# Helical contacts on a cupin surface

The target was a cupin domain-containing protein from Alphaproteobacteria.

Target sequence, possibly a single domain: MNLIRKFANEDLHYEYGLDGIRTFPWPGITPPFGGGYCIVRPGTDTLAHVNSPSDEDEMFIAIAGEAEVLLDGTSHRVKQGDIVMIPRGVDHFVRNDTAEPFHFYTIWWSGQDVAAYLAAEGQRAPVAA

Starting minibinder: GELSPDEQAAERLLERLENGEITEEEFERQAKRHPKKVQREIIRMGQRSDDPEIRELADELHRQYNRQVREDIRRRRNRENDR

The two are predicted to dock like this:
């Protein structure tokens, strides 16, 4: 089982106005959430959207640089270390109005997927001591 | 790896542009008549095109799309405030 993935810019895929790579699937480890490392190029915007499925929440963790984050049309300045919580139904996009790349990690989860995961975990027998 | 219906619609429109069956102006008009879900796929796929002219066109659609979404949100809020 590989437990380390080295970061490399050449592994990123440009989609929806950002360069990104998904963390999952990971062989042998399937959490009830998705995640990805994302870079927004200088002077560019990501594509505005509302998460799908409709019960999906999302959280950004700003890693490097700074940018504007639009949440349901309202602009918020976000810098390294800041957390952006994006509830289901909130339209959002990132605007990098700086000369430097903006890096963030994102985590998203569907309420249904979380509930299914917890139900399955509750049925597993504990390992005997 | 099967394309969703939204992705299939986006692919068909982009292929017509790539094949010269429609002009850039016609492409823009037809793209904007699609539902928002399809427009996002047109933009995503166009931004990944091997053709730099198609990538630039998709970038312009992206900017217009985000502007329109912000305007739609603003108009919705104004209607709510007028009640």
């Amino acid at each position: 089982m590989n437990l380390i993935r080295k970061f490399a810019n050449e592994d990123l895929h440009y989609e929806y106005g950002l360069d990104g790579i998904r963390t999952f699937p990971w062989p042998g480890i399937t959490p009830p959430f998705g995640g990805g490392y994302c870079i927004v190029r200088p002077g560019t915007d990501t594509l505005a959207h509302v998460n799908s499925p409709s019960d999906e929440d999302e959280m950004f963790i700003a890693i490097a640089g700074e940018a504007e984050v639009l949440l349901d049309g309202t602009s918020h300045r976000v810098k390294q270390g800041d957390i952006v919580m994006i509830p289901r139904g909130v339209d959002h996009f990132v605007r990098n109005d700086t000369a430097e790349p903006f890096h963030f990690y994102t985590i998203w989860w569907s309420g249904q997927d979380v509930a299914a995961y917890l139900a399955a975990e509750g049925q597993r027998a504990p390992v005997a001591a | 790896g099967e394309l969703s219906p939204d992705e299939q619609a986006a692919e068909r429109l982009l292929e017509r542009l790539e094949n010269g069956e429609i002009t850039e102006e016609e492409f823009e008009r037809q793209a904007k008549r699609h539902p928002k879900k399809v427009q996002r796929e047109i933009i995503r796929m166009g931004q990944r095109s091997d053709d730099p002219e198609i990538r630039e066109l998709a970038d312009e659609l992206h900017r217009q799309y985000n502007r329109q979404v912000r305007e739609d949100i603003r108009r919705r809020r104004n209607r709510e405030n007028d009640r």

All structures here were modeled, so every effect on binding is a prediction rather than a measurement.

## Around the target's Leu47

The first design changed binder arginine 40 to tyrosine. The arginine had rested against the target's Leu47 and His49. Predicted affinity decreased sharply, and the starting sequence remained the incumbent, the best design so far. The ring kept those contacts and reached target Tyr16, but binder Glu41 and Arg44 lost their hydrogen bonds to Tyr16, and binder His62 lost its bond to the target's Asp45 backbone. With these neighbors, accommodating the ring apparently came at the expense of polar contacts.

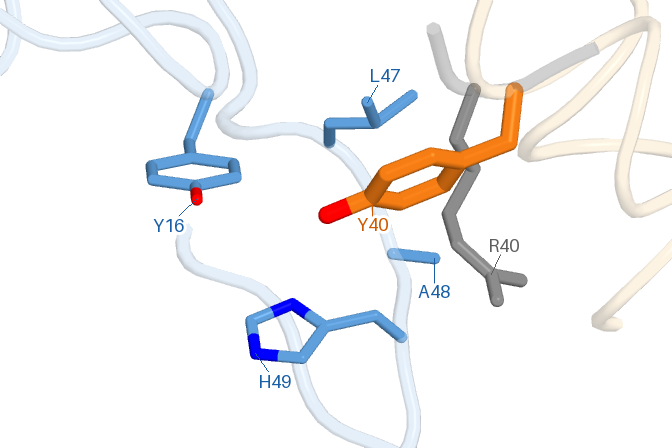
Binder arginine 40 (gray) to tyrosine (orange), with target Tyr16, Leu47, Ala48 and His49 (blue). Each close-up shows one of several predicted models, with close polar atoms joined by dashes; the text counts only contacts that most of the models share.

Binder isoleucine 43, which also lay against target Leu47, was next mutated to tyrosine. This was expected to hurt binding greatly. The binder could no longer be placed reliably, so its new contacts were unknown. A long, polar-tipped ring may have been a poor fit for a compact hydrophobic contact.

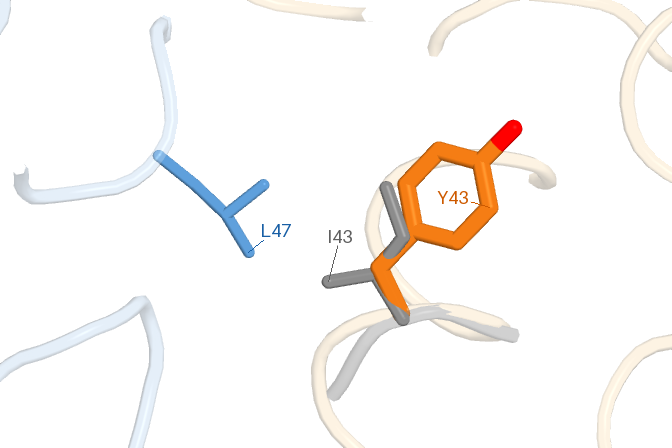
Binder isoleucine 43 to tyrosine, beside target Leu47.

Another design changed binder isoleucine 43 to leucine, offering target Leu47 a side chain of the same size with different branching. It was computed to be strongly unfavorable. Again no dependable binding arrangement emerged. Taken with the tyrosine result, this suggested that the position needed isoleucine's shape as well as its hydrophobicity.

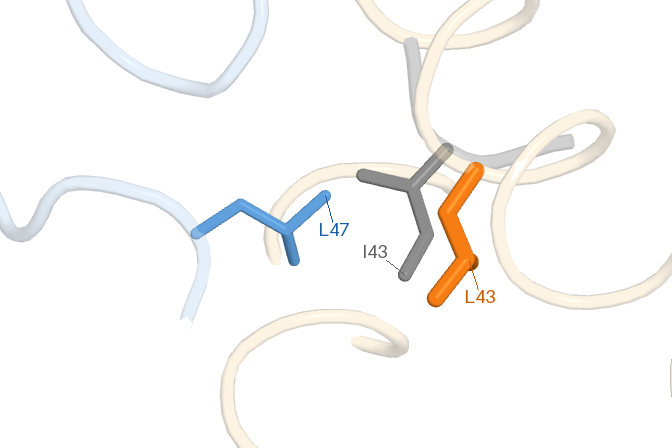
Binder isoleucine 43 to leucine, superimposed on the earlier design's pose, with target Leu47.

Binder histidine 62 was mutated to phenylalanine. The histidine had touched target Thr46 and Leu47 and hydrogen-bonded to the backbone from Asp45 through Leu47. The mutation was predicted to impair binding severely, and the binder's placement became uncertain. Phenylalanine has no side-chain donor or acceptor, so it probably left that stretch of backbone without a partner.

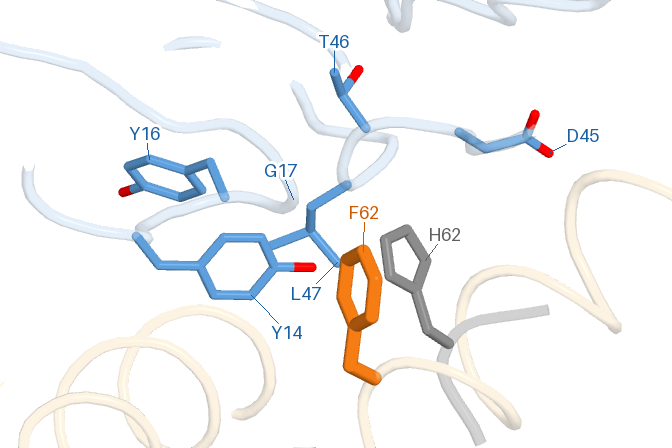
Binder histidine 62 to phenylalanine, with target residues including Asp45, Thr46 and Leu47.

## The target's Asp72 loop and the opposite flank

Binder isoleucine 73, in contact with target Asp72 and Asp91, was changed to phenylalanine. Predicted affinity increased, and this design became the incumbent. The ring retained both contacts and added target Gly73, whose lack of a side chain may let a flat group lie close to the backbone. Elsewhere, binder Arg70 gained a salt bridge to target Glu68, and binder Asn66 shifted its packing from target Ala48 to Phe93. Binder Arg48 traded its salt bridge with target Glu15 for a hydrogen bond to the Tyr14 backbone.

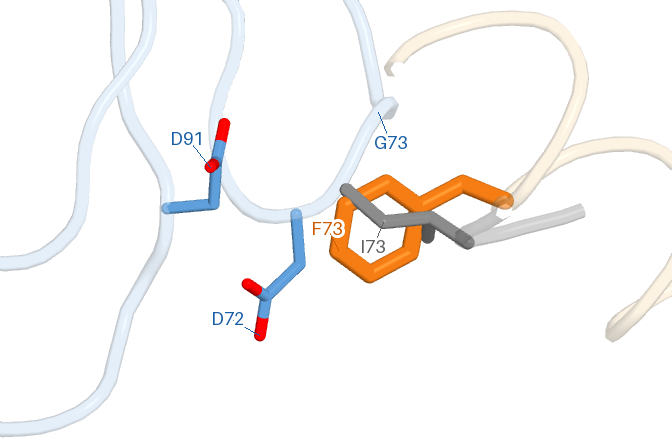
Binder isoleucine 73 to phenylalanine, with target Asp72, Gly73 and Asp91.

The next design changed binder arginine 48 to methionine and phenylalanine 73 to lysine, replacing the partners of the target's Tyr14 backbone and Asp72 loop. Together they were expected to hurt binding substantially. The methionine only grazed Tyr14, while the lysine formed a salt bridge with Asp72 but lost target Gly73. The charge pair seemingly did not repay the lost contacts, although either mutation could have been responsible.

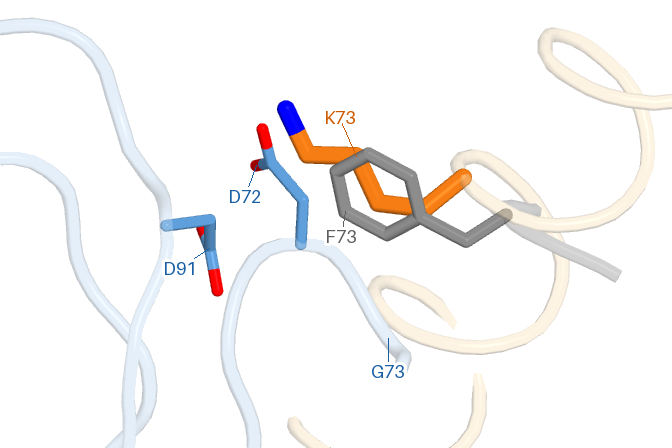
Binder phenylalanine 73 to lysine, with target Asp72, Gly73 and Asp91.

Binder asparagine 66 to valine was combined with phenylalanine 73 to glutamate. The asparagine had hydrogen-bonded to the target backbone at Thr46 and Ala48 and touched Phe93, while the ring covered the Asp72 loop. Predicted affinity decreased steeply, and the model gave no trustworthy complex. Valine cannot make those hydrogen bonds, and glutamate could be repelled by target Asp72 and Asp91, so both were plausible causes.

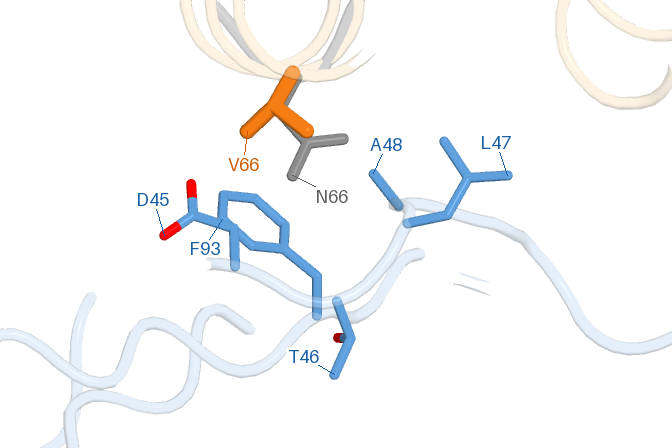
Binder asparagine 66 to valine, superimposed on the earlier design's pose, with target residues including Thr46, Ala48 and Phe93.

One design changed binder arginine 48 to valine, arginine 70 to phenylalanine and phenylalanine 73 to histidine. Arg48 had bonded to target Tyr14, and Phe73 had covered the loop. Arg70 had paired with target Glu68 and touched Leu70 and Phe93, close to the target's like-charged Arg95. Predicted affinity was about unchanged, and the incumbent stayed. The valine just brushed Tyr14, the new phenylalanine met target Leu70 and Gly73, and the histidine preserved contact with Asp72, Gly73 and Asp91. This was consistent with a preference for a ring at binder position 73, though opposing effects may have canceled.

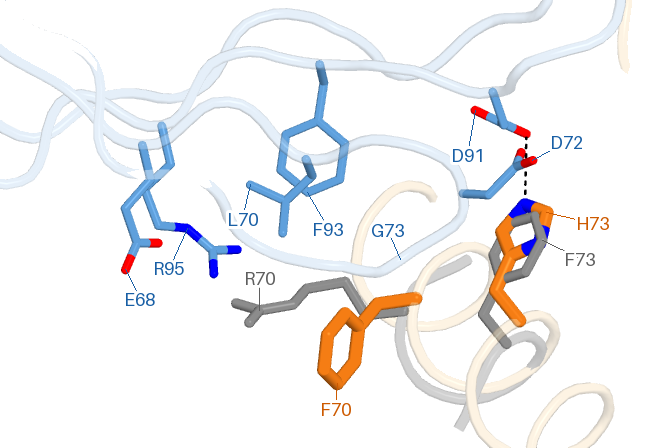
Binder phenylalanine 73 to histidine and arginine 70 to phenylalanine, with target residues including Leu70, Asp72, Gly73, Asp91 and Arg95.

## From the target's Leu47 loop to Tyr14

Binder arginine 40 to tyrosine was tried again, now alongside Phe73, with the arginine still lying against target Leu47 and His49. The mutation was computed to be highly unfavorable. The ring again added target Tyr16, while binder Arg48 switched from the target's Tyr14 backbone back to Glu15. These contacts did not explain so large a loss.

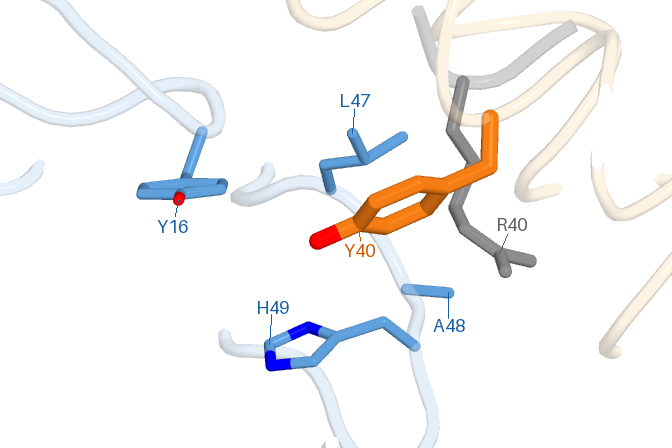
Binder arginine 40 to tyrosine, with target Tyr16, Leu47, Ala48 and His49.

Binder tyrosine 65, which leaned on target Leu47 and Ala48, was mutated to phenylalanine. The change was computed to be roughly neutral and was not retained. Both contacts persisted, suggesting that the ring did the work and the hydroxyl was dispensable.

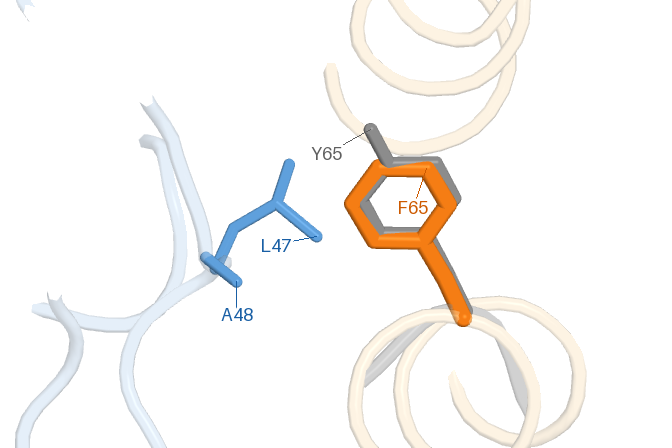
Binder tyrosine 65 to phenylalanine, with target Leu47 and Ala48.

Binder glutamine 47 to leucine was paired with arginine 77 to methionine. The glutamine had touched target Tyr14, and the arginine had hydrogen-bonded to the target's Asp72 backbone. The pair was predicted to impair binding greatly. With no reliable placement of the binder, the effects of removing these polar groups could not be separated.

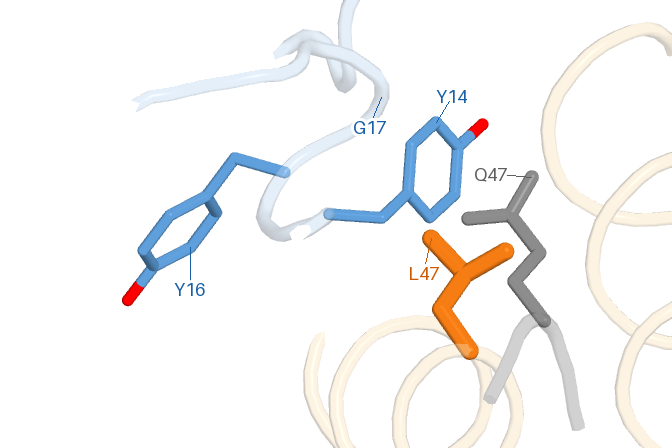
Binder glutamine 47 to leucine, with target Tyr14, Tyr16 and Gly17.

Binder glutamine 47 to leucine, beside target Tyr14, was then combined with aspartate 59 to threonine, at a position with no consistent target contact. Predicted affinity decreased. The leucine still touched Tyr14 and the threonine found no lasting partner, but binder Arg44 lost its packing and salt bridge with target Glu15, and binder Arg48 lost its bond to Tyr14. The cost may therefore have arisen through neighboring residues.

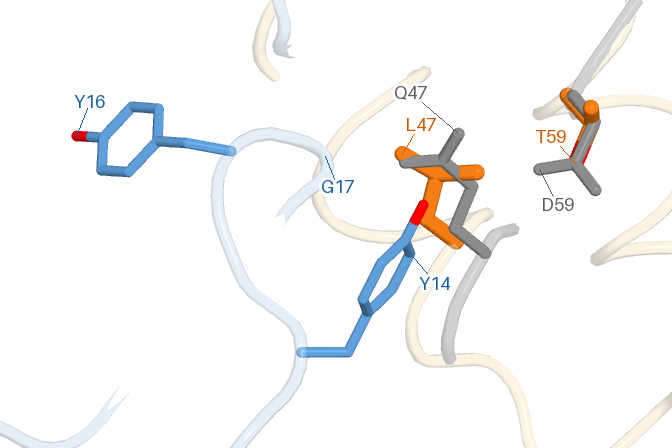
Binder glutamine 47 to leucine and aspartate 59 to threonine, with target Tyr14, Tyr16 and Gly17.

## The target's exposed backbone and acidic edge

Another design changed binder glutamate 41 to asparagine and asparagine 66 to aspartate. The glutamate had only skimmed target Tyr16, whereas Asn66 bonded to the target's Thr46 and Ala48 backbone. The combination was expected to hurt binding severely, and the complex was poorly defined. Aspartate lacks the amide donor of asparagine and could repel backbone carbonyls, though the mutation at position 41 may also have contributed.

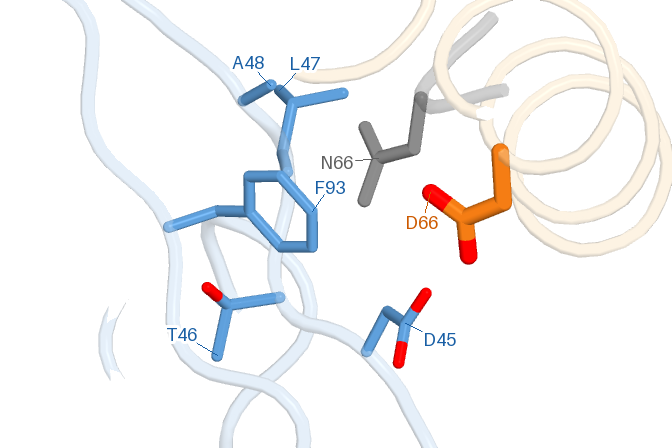
Binder asparagine 66 to aspartate, with target residues including Thr46, Ala48 and Phe93.

Binder tyrosine 65 to phenylalanine, against target Leu47 and Ala48, was joined by phenylalanine 73 to arginine, against target Asp72, Gly73 and Asp91. A large decrease in predicted affinity followed. Phe65 kept its contacts, while the arginine formed a salt bridge with Asp72 but gave up Gly73 and Asp91. Since Phe65 alone had been neutral, the arginine was the likely cause. As with lysine, a complementary charge seemed a poor substitute for a ring across this surface.

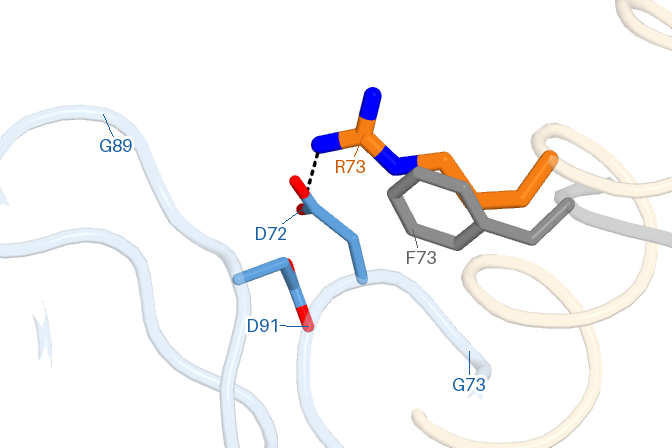
Binder phenylalanine 73 to arginine, with target Asp72, Gly73, Gly89 and Asp91.

The next design changed binder arginine 40 to tyrosine, histidine 62 to glutamine and tyrosine 65 to phenylalanine. All had touched target Leu47, with the arginine also meeting His49 and the histidine bonding to the Asp45–Leu47 backbone. The combination was predicted to improve binding and became the incumbent, carrying Phe73 with it.

Binder Tyr40 contacted target Tyr16, Leu47 and His49, and this time hydrogen-bonded to His49. Gln62 kept the backbone bonds to target Asp45 and Leu47, and Phe65 packed as tyrosine had. Binder Gln47 gained hydrogen bonds to the target's Tyr16 and Gly17 backbone, and binder Asp59 bonded to target Tyr14. Meanwhile, binder Arg48, Asn66 and Arg70 gave up their respective links to target Tyr14, Phe93 and Glu68. Tyr40 alone had been strongly unfavorable and Phe65 neutral, so the flexible glutamine may have allowed a seating that suited Tyr40, but it was never tested alone.

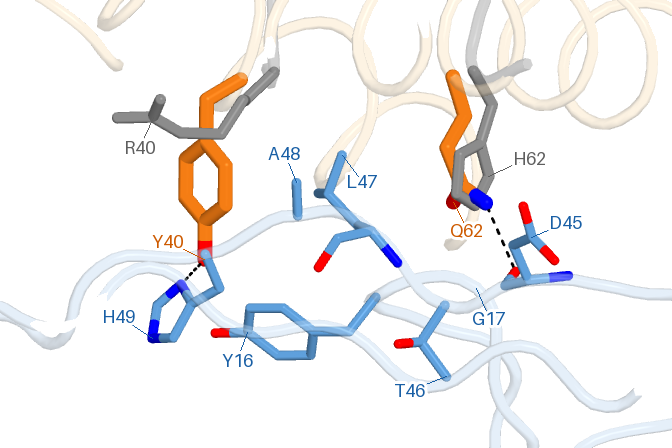
Binder histidine 62 to glutamine and arginine 40 to tyrosine, with target Tyr16, Gly17 and Asp45 through His49.

Binder glutamine 47, now touching target Tyr14 and bonded to the Tyr16 and Gly17 backbone, was mutated to valine. This was computed to be very unfavorable, and the binder's position was left unresolved. A short, nonpolar side chain presumably could not replace the reach and hydrogen bonding of the amide.

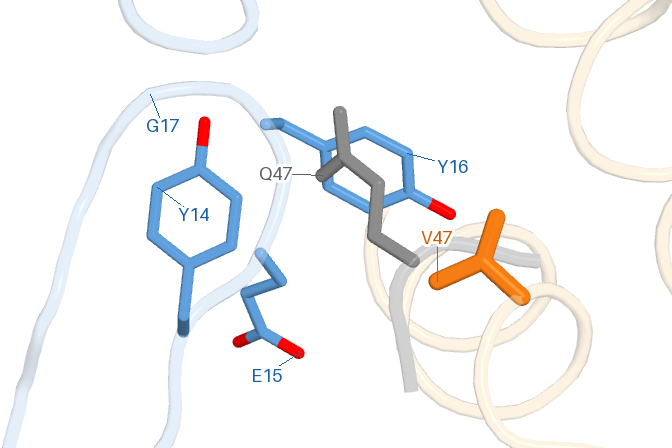
Binder glutamine 47 to valine, with target Tyr14, Glu15, Tyr16 and Gly17.

## Toward the target's Phe93 and Arg95

One design changed binder arginine 48 to lysine, glutamine 62 to lysine and arginine 70 to glycine. On the target, these residues had respectively paired with Glu15, bonded to the Asp45 and Leu47 backbone, and rested on Leu70 and Phe93. Predicted affinity decreased markedly. Lys48 touched Glu15 without a salt bridge, Lys62 kept the Asp45 bond but lost that to Leu47, and the glycine made no persistent contact. Glycine may also have destabilized the helix, but the loss could not be assigned to any one mutation.

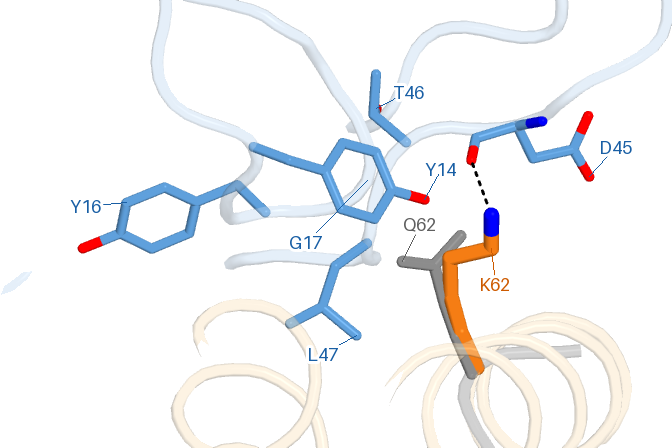
Binder glutamine 62 to lysine, with target residues including Asp45, Thr46 and Leu47.

Binder arginine 70 to glutamate was combined with aspartate 82 to glutamate. The arginine had lain on target Leu70 and Phe93 near the positive Arg95, while the aspartate sat in a loop with no stable target contact. The pair was expected to help binding and became the incumbent. Glu70 preserved the packing and formed a salt bridge with Arg95, whereas Glu82 remained unengaged. Turning repulsion into attraction was a plausible explanation, although the mutations were not tested separately.

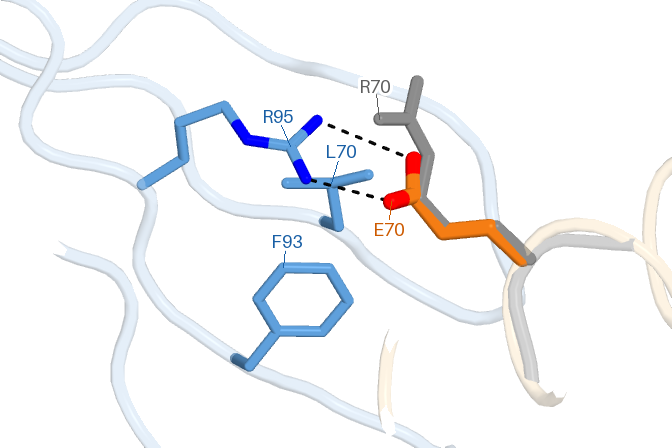
Binder arginine 70 to glutamate, with target Leu70, Phe93 and Arg95.

## The whole interface

This incumbent was the best design overall, differing from the start by Tyr40, Gln62, Phe65, Glu70, Phe73 and Glu82. Its interface was modeled with confidence, and its predicted binding was far better than that of the starting minibinder.

Its sequence: GELSPDEQAAERLLERLENGEITEEEFERQAKRHPKKVQYEIIRMGQRSDDPEIRELADELQRQFNRQVEEDFRRRRNRENER

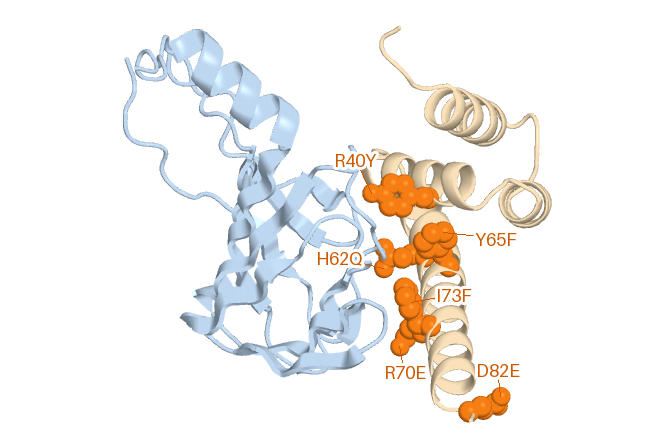
The final complex, with the target in pale blue, the binder in pale orange and side chains that differ from the start as orange spheres.

The predictions favored a binder that surrounded target Leu47 with well-fitted side chains: isoleucine at position 43 and an aromatic ring at 65. Tyrosine at 40 was favored only together with Gln62 and Phe65. Exposed target backbone called for hydrogen-bonding partners, supplied by binder Gln47, Gln62 and Asn66. On one flank, binder Arg44 and Arg48 paired with target Glu15, and Asp59 bonded to target Tyr14. On the other, the favored design placed glutamate at 70 opposite target Arg95 and phenylalanine at 73 across target Asp72, Gly73 and Asp91.

The predictions argued against leucine or tyrosine at binder position 43, phenylalanine at 62 and aliphatic residues at 47. Designs with a charged residue at 73, lysine at 62, or valine or aspartate at 66 were also disfavored, though each carried other mutations as well.